Mutations in a nanobody directed at a DUF488 family protein

An aspartate on a helix of the target, a DUF488 family protein from Cryosericum, stood out for being held by both a tyrosine and an arginine of the starting nanobody's framework. All structures and outcomes here were computed, from predicted complexes evaluated where the chains meet, and none was measured.

Target sequence: MPKPIQAKRVYEEYSPDDGTRVLVERLWPRGFTRERLHADSWLREIAPTAELRTWYAHDVAKWPEFVTRYTAQFDTQPDLVESLLQIARHGPLTLLYAAKDTEHNSALVLLNYLKGQLKAR

Starting nanobody: DVQLQASGGGSVQAGGSLRLSCVASQNIFFIGLMGWYRQVPGSQRERVALISVKNSPVAGSVEGRFTISRDNAKNSIYLQMNNLKPEDSAVYYCRAIGGGDYWGQGTQVTVSS

Predicted structure:
């Protein structure tokens, strides 16, 4: 049974339909308690590496290359990727992020990668 | 910083069973991925079993003989090992990933033929 996968900013309203909520940011969002965030897990290790973040430096002109490099990171983290895929196979999965840019952020890259992996079989 | 303490290793005859325990020094509720790895001297650590948040197993057991479980109330994970074989002899390490990547000190399992 296919289950939805989505990304939500931490500031968006919690919904019981979000299923398993996983924070995929390197840093805990400022001003959030565990209760306010409603995260089931914090998987900061799947966030872009320090090297990748430093290189990108929020430069949107680098976005296509960022997507390529961040996607390549997932190939080095098969256990983390598989953990998220198994959650998505058994229920809805919501990736939580804090970035202000809702079009160019790492959670969307991860979201698209996971969707691709689920469609491949 | 999470400290992990593995225990339950020992010597057992082939066909026997052991149950490994790993206790975390703090609440593991937010730790998204925990698991067991094993290592024979001269080799790299090998993944044995992984378990995610909400106690869902992620990666398989060795030939269906090992079962991982997670008890958040006791800050622990377990590895039930059945029908042990001499090739299962190794140091078994627990690992936790979530807010950091932490390893326990290991516990020796020795299976005699």
């Amino acid at each position: 049974m296919p289950k939805p996968i989505q990304a939500k900013r931490v500031y968006e309203e919690y919904s019981p339909d979000d299923g398993t909520r996983v924070l995929v940011e390197r840093l805990w969002p400022r001003g959030f308690t565990r209760e306010r965030l409603h995260a089931d897990s914090w998987l900061r290790e799947i966030a872009p590496t320090a090297e990748l973040r430093t290189w990108y430096a929020h430069d949107v002109a680098k976005w296509p290359e960022f997507v390529t490099r961040y996607t390549a990171q997932f190939d080095t983290q098969p256990d983390l990727v598989e953990s998220l895929l198994q959650i998505a196979r058994h229920g809805p999965l919501t990736l939580l992020y804090a970035a202000k840019d809702t079009e160019h952020n790492s959670a969307l890259v991860l979201l698209n990668y996971l969707k691709g992996q689920l469609k491949a079989r | 910083d999470v400290q992990l303490q593995a225990s339950g290793g020992g010597s057992v005859q082939a066909g026997g069973s052991l149950r490994l325990s790993c206790v975390a020094s703090q609440n593991i509720f937010f730790i998204g991925l925990m698991g067991w790895y094993r290592q024979v001297p001269g080799s790299q650590r090998e993944r044995v079993a992984l378990i995610s948040v909400k106690n869902s197993p992620v990666a398989g057991s060795v030939e269906g003989r090992f079962t991982i479980s997670r008890d958040n109330a006791k800050n622990s994970i377990y590895l039930q090992m059945n029908n042990l074989k001499p090739e299962d002899s190794a140091v078994y390490y627990c690992r936790a990933i979530g807010g950091g990547d932490y390893w326990g000190q290991g516990t020796q399992v020795t299976v005699s033929s």

Residues are numbered sequentially along each chain, without an antibody scheme. Mutations always refer to the binder.

That aspartate, target D79, hydrogen-bonded to binder Y37 and formed a salt bridge with binder R47. CDR1 lay against a target loop, CDR2 K54 paired with target D40, and the CDR3 backbone bonded to target R44 and E45. Each candidate was made from, and compared with, the running best, initially this design.

F30R+D101N was predicted to be damaging. In CDR1, F30 had rested against target W28, R34, A39, D40 and S41, whereas CDR3 D101 only grazed target E45. No reliable pose emerged, leaving the cause unresolved.

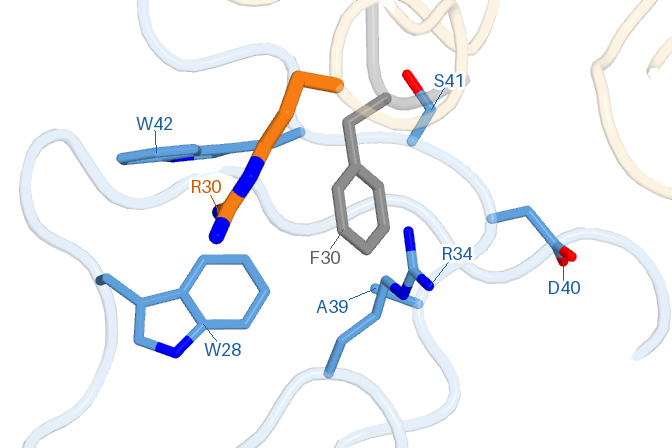
F30R beside target W28, R34 and A39 to W42, with the old side chain gray, the new one orange and the target blue. In every panel, a dashed line is a polar contact in that particular model; a bond that most other predictions lack is treated as absent in the text.

F30I+L50F was predicted to be tolerated, with no gain. The smaller I30 merely brushed target R34, while CDR2 position 50 exchanged target D79 for S83 and Q86. Binder L33 gained target L43, so new contacts may have offset the losses.

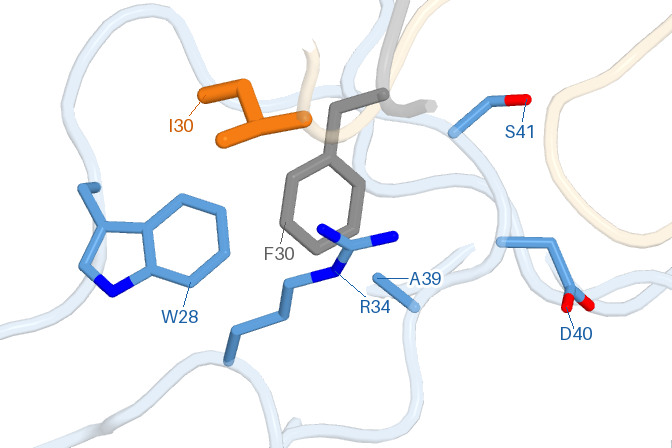
F30I with target W28, R34, A39, D40 and S41.

The prediction for F30L+L33R+I97R+G98R was damaging, with no dependable pose. Binder L33 had touched target D79 and S83, and I97 target E45 and L80. Long, charged arginines may have fitted these close-packed positions poorly.

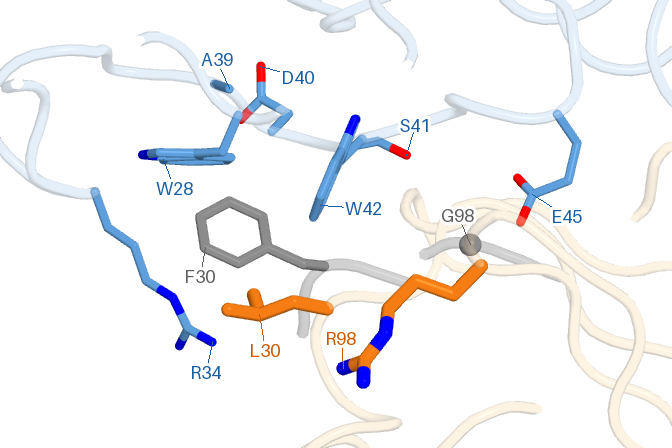
F30L and G98R laid onto the earlier pose, near target W28, R34, W42 and E45.

F30W+L50F came out as neutral in the prediction. The tryptophan kept target W28 and R34 and reached W42, while F50 moved from target D79 to S83. Binder V58 lost its helix contacts. The starting design remained the running best.

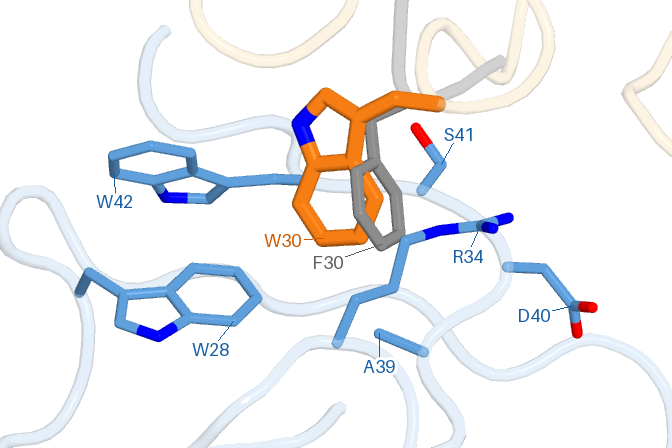
F30W with target W28, R34 and A39 to W42.

G32A+G99V was predicted to be advantageous and became the running best. In CDR1, position 32 went from grazing target S41 to bonding with it through the backbone and contacting L43. In CDR3, V99 lay against target W42 and R44, while G98 took over the backbone bonding to R44 and added E45. Small nonpolar groups plausibly filled space the glycines had left empty.

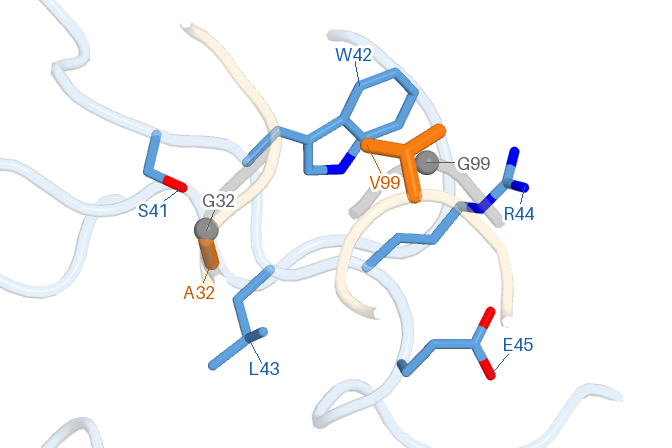
G99V and G32A with target S41 to E45.

A large advantage was predicted for A32P+S52N+N55Y+S56P, which was carried forward. CDR2 positions 55 and 56 had lacked stable contacts; now Y55 lay against target T20, I87 and H90, and P56 against H90. N52 met target S83, while P32 touched S41 without the former hydrogen bond. Binder F29 took over part of F30's patch. Broader helix coverage and proline-stiffened loops may both have helped, though no mutation was isolated.

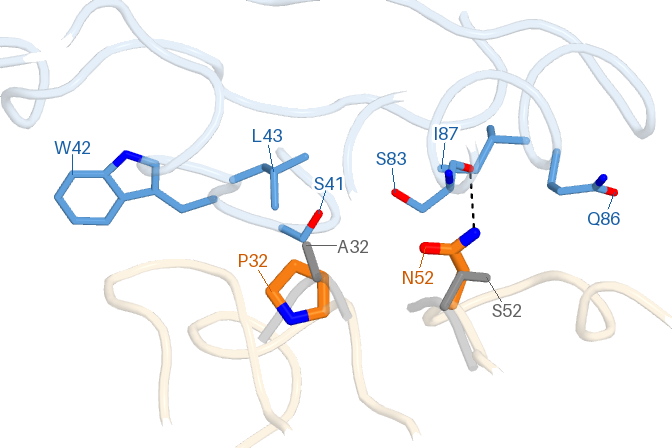
A32P and S52N with target S41 to L43, S83, Q86 and I87.

F30I+Y55W+V58G+G98P was predicted to be severely damaging, and no trustworthy pose was found. It altered the Y55 ring and removed the side chain with which V58 touched target E82 and Q86. Proline also lacks an amide hydrogen, which could have disrupted G98's backbone pairing.

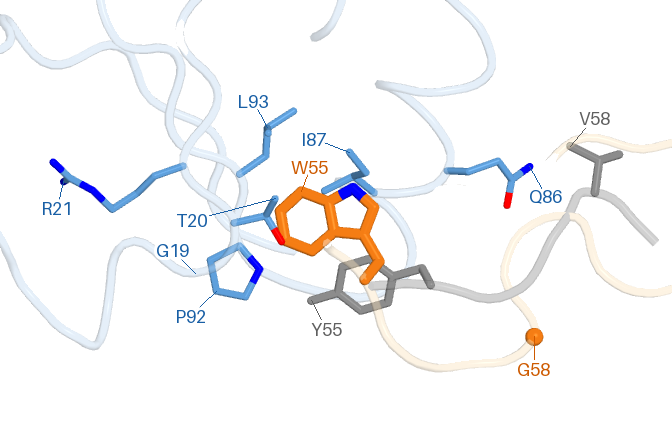
Y55W and V58G laid onto the earlier pose, near target T20, Q86, I87 and P92.

For G98D+G100S, the predicted damage was large, and the pose was unresolved. Both CDR3 glycines had bonded through the backbone to target E45, and G98 also to R44. Side chains may have crowded this close approach, with the aspartate possibly repelled by E45.

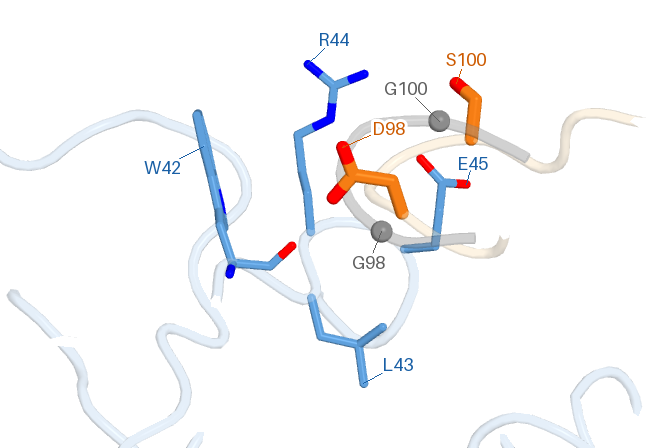
G98D and G100S laid onto the earlier pose, beside target W42 to E45.

L33I+V99L was predicted to be damaging. I33 still touched target L80 and S83, and L99 still touched W42 and R44, so these contacts did not explain the decline. Elsewhere, binder F30 displaced F29 from target W28 and A39.

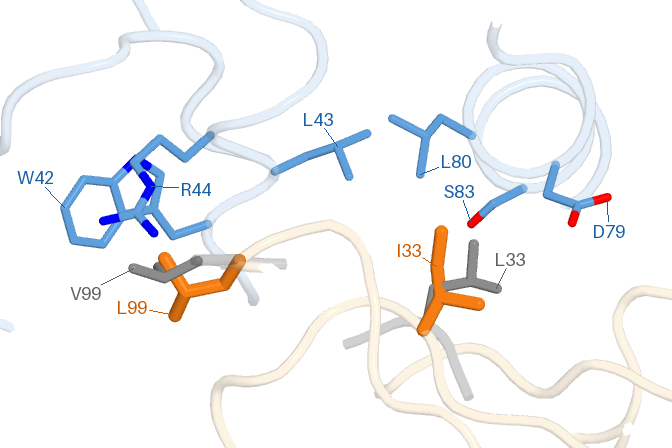
L33I and V99L with target W42 to R44, D79, L80 and S83.

Heavy damage was predicted for K54R+G100S, which gave no credible pose. Arginine retained the charge that had paired K54 with target D40. Suspicion therefore fell on G100S, shared with an earlier damaging candidate, although it was never tested alone.

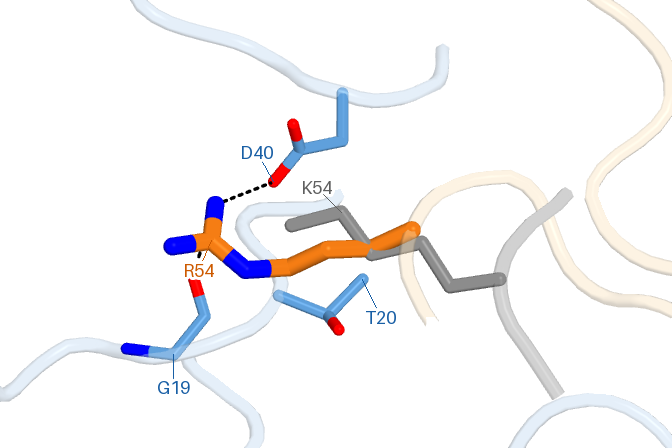
K54R with target G19, T20 and D40.

N52R+G100L was predicted to be strongly damaging and could not be placed reliably. The compact N52 had sat against target S83, and G100 had bonded to target E45. Either bulky replacement might have obstructed the fit.

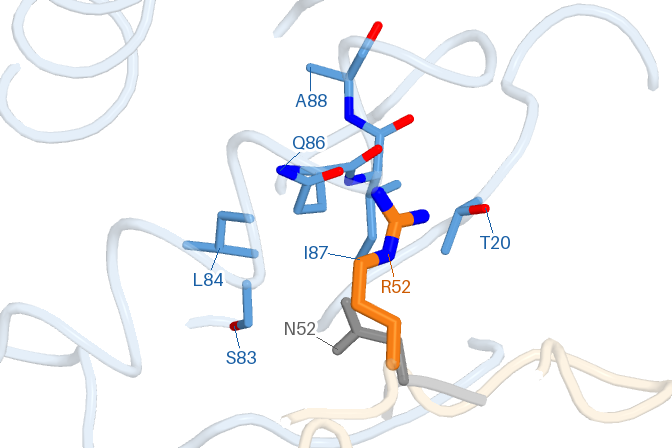
N52R laid onto the earlier pose, near target T20, S83, Q86 and I87.

P32I+L33V+G98S+G100S was predicted to be very damaging. I32 left target S41 for V22, L43, S83, L84 and I87, and V33 traded L80 for Q86. CDR3 shifted: S98 paired with the backbone of target L80 instead of R44 and E45, and S100 only skimmed D79. The added hydrophobic contact apparently could not compensate for the displaced loop.

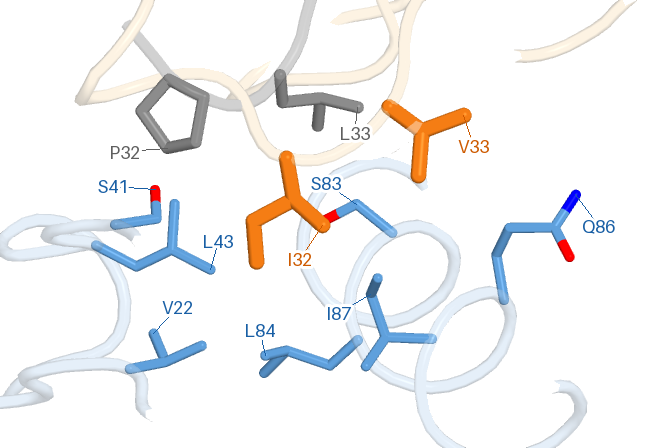
P32I and L33V with target V22, S41, L43, S83, L84, Q86 and I87.

I31T+L33V was predicted to be advantageous and became the running best. CDR1 position 31 had no persistent target contact before or after, and the shorter V33 kept target S83 but lost L80. These contacts did not account for the gain.

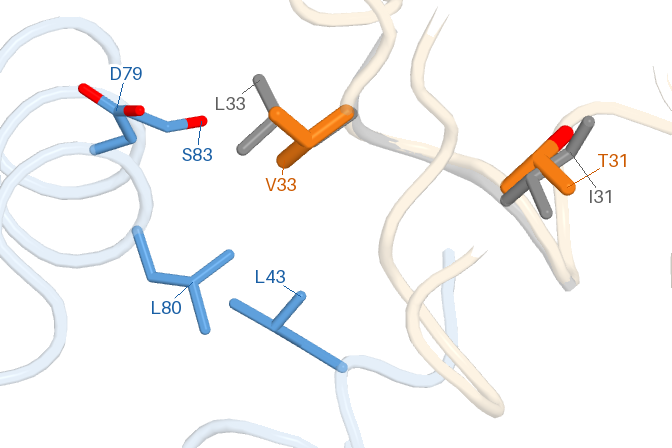
L33V and I31T with target L43, D79, L80 and S83.

P57A+V58Y, in CDR2, was predicted to be tolerated but was not kept. A57 gained target Q86, while Y58 lost the valine's contacts with E82 and Q86. Binder K54 gained a hydrogen bond to target T20 and N52 lost one to S83, suggesting an even trade.

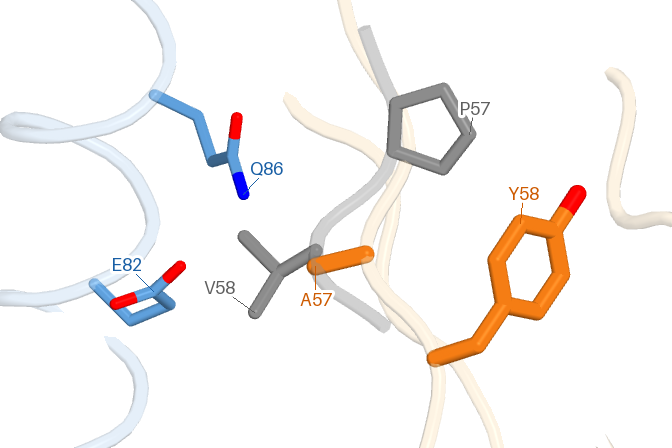
V58Y and P57A with target E82 and Q86, the old binder laid onto the new pose.

The predicted effect of I28V+F29R was severely damaging. In CDR1, I28 had only grazed target S41, but F29 had nestled among target W28, R34 and A39 to W42, pairing with the W42 backbone. R29 scarcely reached D40. Binder F30 moved in, yet the loss of F29's ring from this tryptophan-lined patch was the likelier cause.

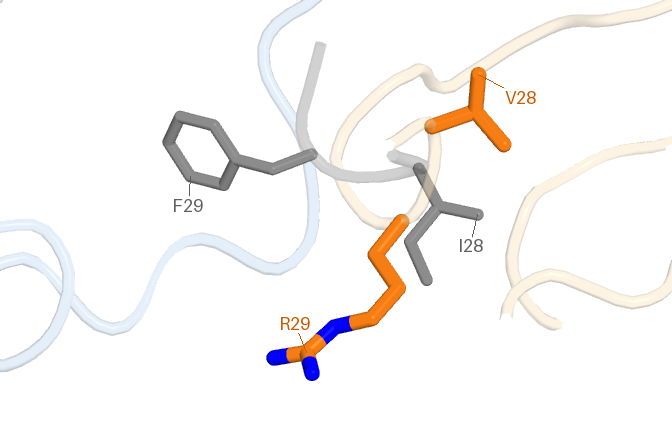
F29R and I28V, with the old binder laid onto the new pose and no target residue close enough to be drawn.

Y55H+V99G was predicted to be damaging. The smaller histidine kept target H90 but lost I87 and the tyrosine's hydrogen bond to T20. G99 bonded to target R44 but no longer covered W42. Both mutations removed nonpolar contact, and either could have been responsible.

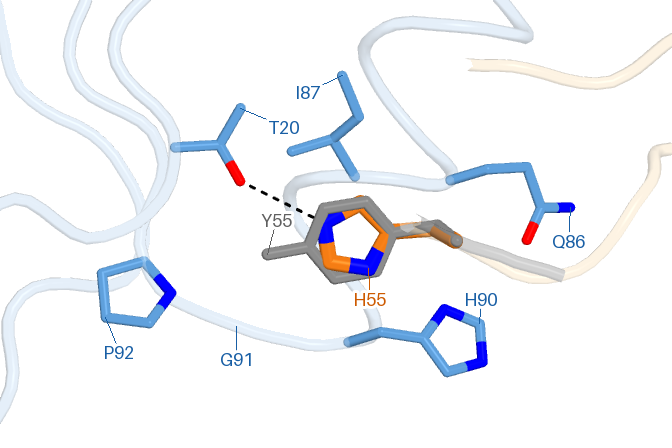
Y55H with target T20, Q86, I87 and H90 to P92.

V58H+V99K was also damaging in the prediction. H58 left target E82 and Q86, while K99 kept W42 and made a backbone bond to R44. Binder G100 lost its bond to target E45. Since Y58 had shed the same contacts in a tolerated candidate, the lysine, positively charged beside R44, was the more plausible cause.

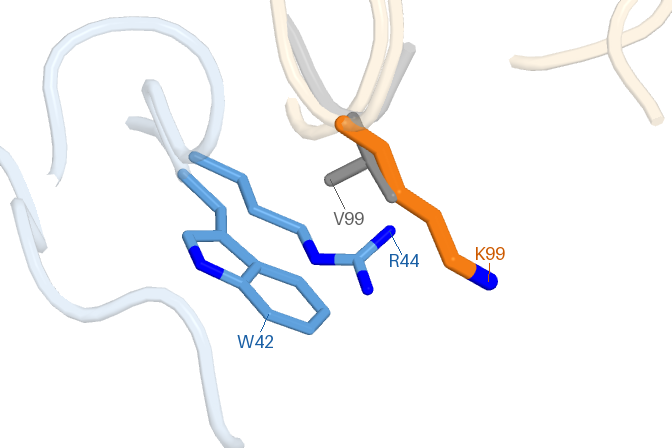
V99K with target W42 and R44.

The best design overall carried I31T+G32P+L33V+S52N+N55Y+S56P+G99V. It was predicted to be far better than the start, with a confidently modelled interface.

Final nanobody: DVQLQASGGGSVQAGGSLRLSCVASQNIFFTPVMGWYRQVPGSQRERVALINVKYPPVAGSVEGRFTISRDNAKNSIYLQMNNLKPEDSAVYYCRAIGVGDYWGQGTQVTVSS

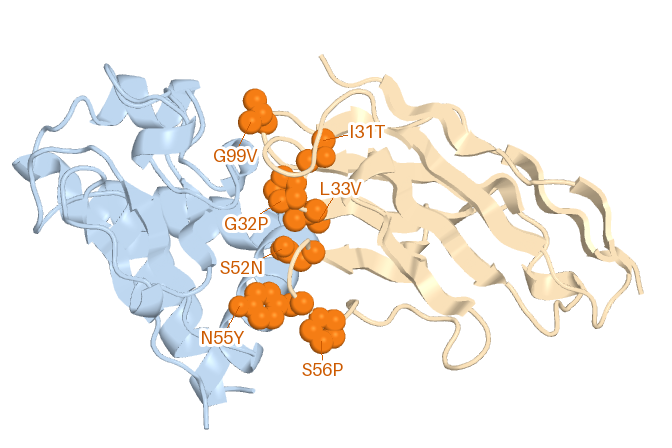
The final complex, with the target pale blue, the binder pale orange and side chains that differ from the start as orange spheres.

Against this target, the predictions favored an aromatic ring at binder position 29, between target W28 and W42, and a tyrosine at 55, covering target I87 and H90 while bonding to T20. They favored valine at 99 against target W42 and R44, flanked by glycines at 98 and 100 that let the backbone pair with R44 and E45. Compact residues suited positions 32, 33, 52 and 56. The best design also retained I97 on target L80, K54 on D40, and Y37, R47 and R95 around D79. Positions 30, 50 and 58 appeared more permissive. The predictions argued against side chains at 98 or 100, arginine at 29, and glycine, leucine or lysine at 99, although each was tried only alongside other mutations.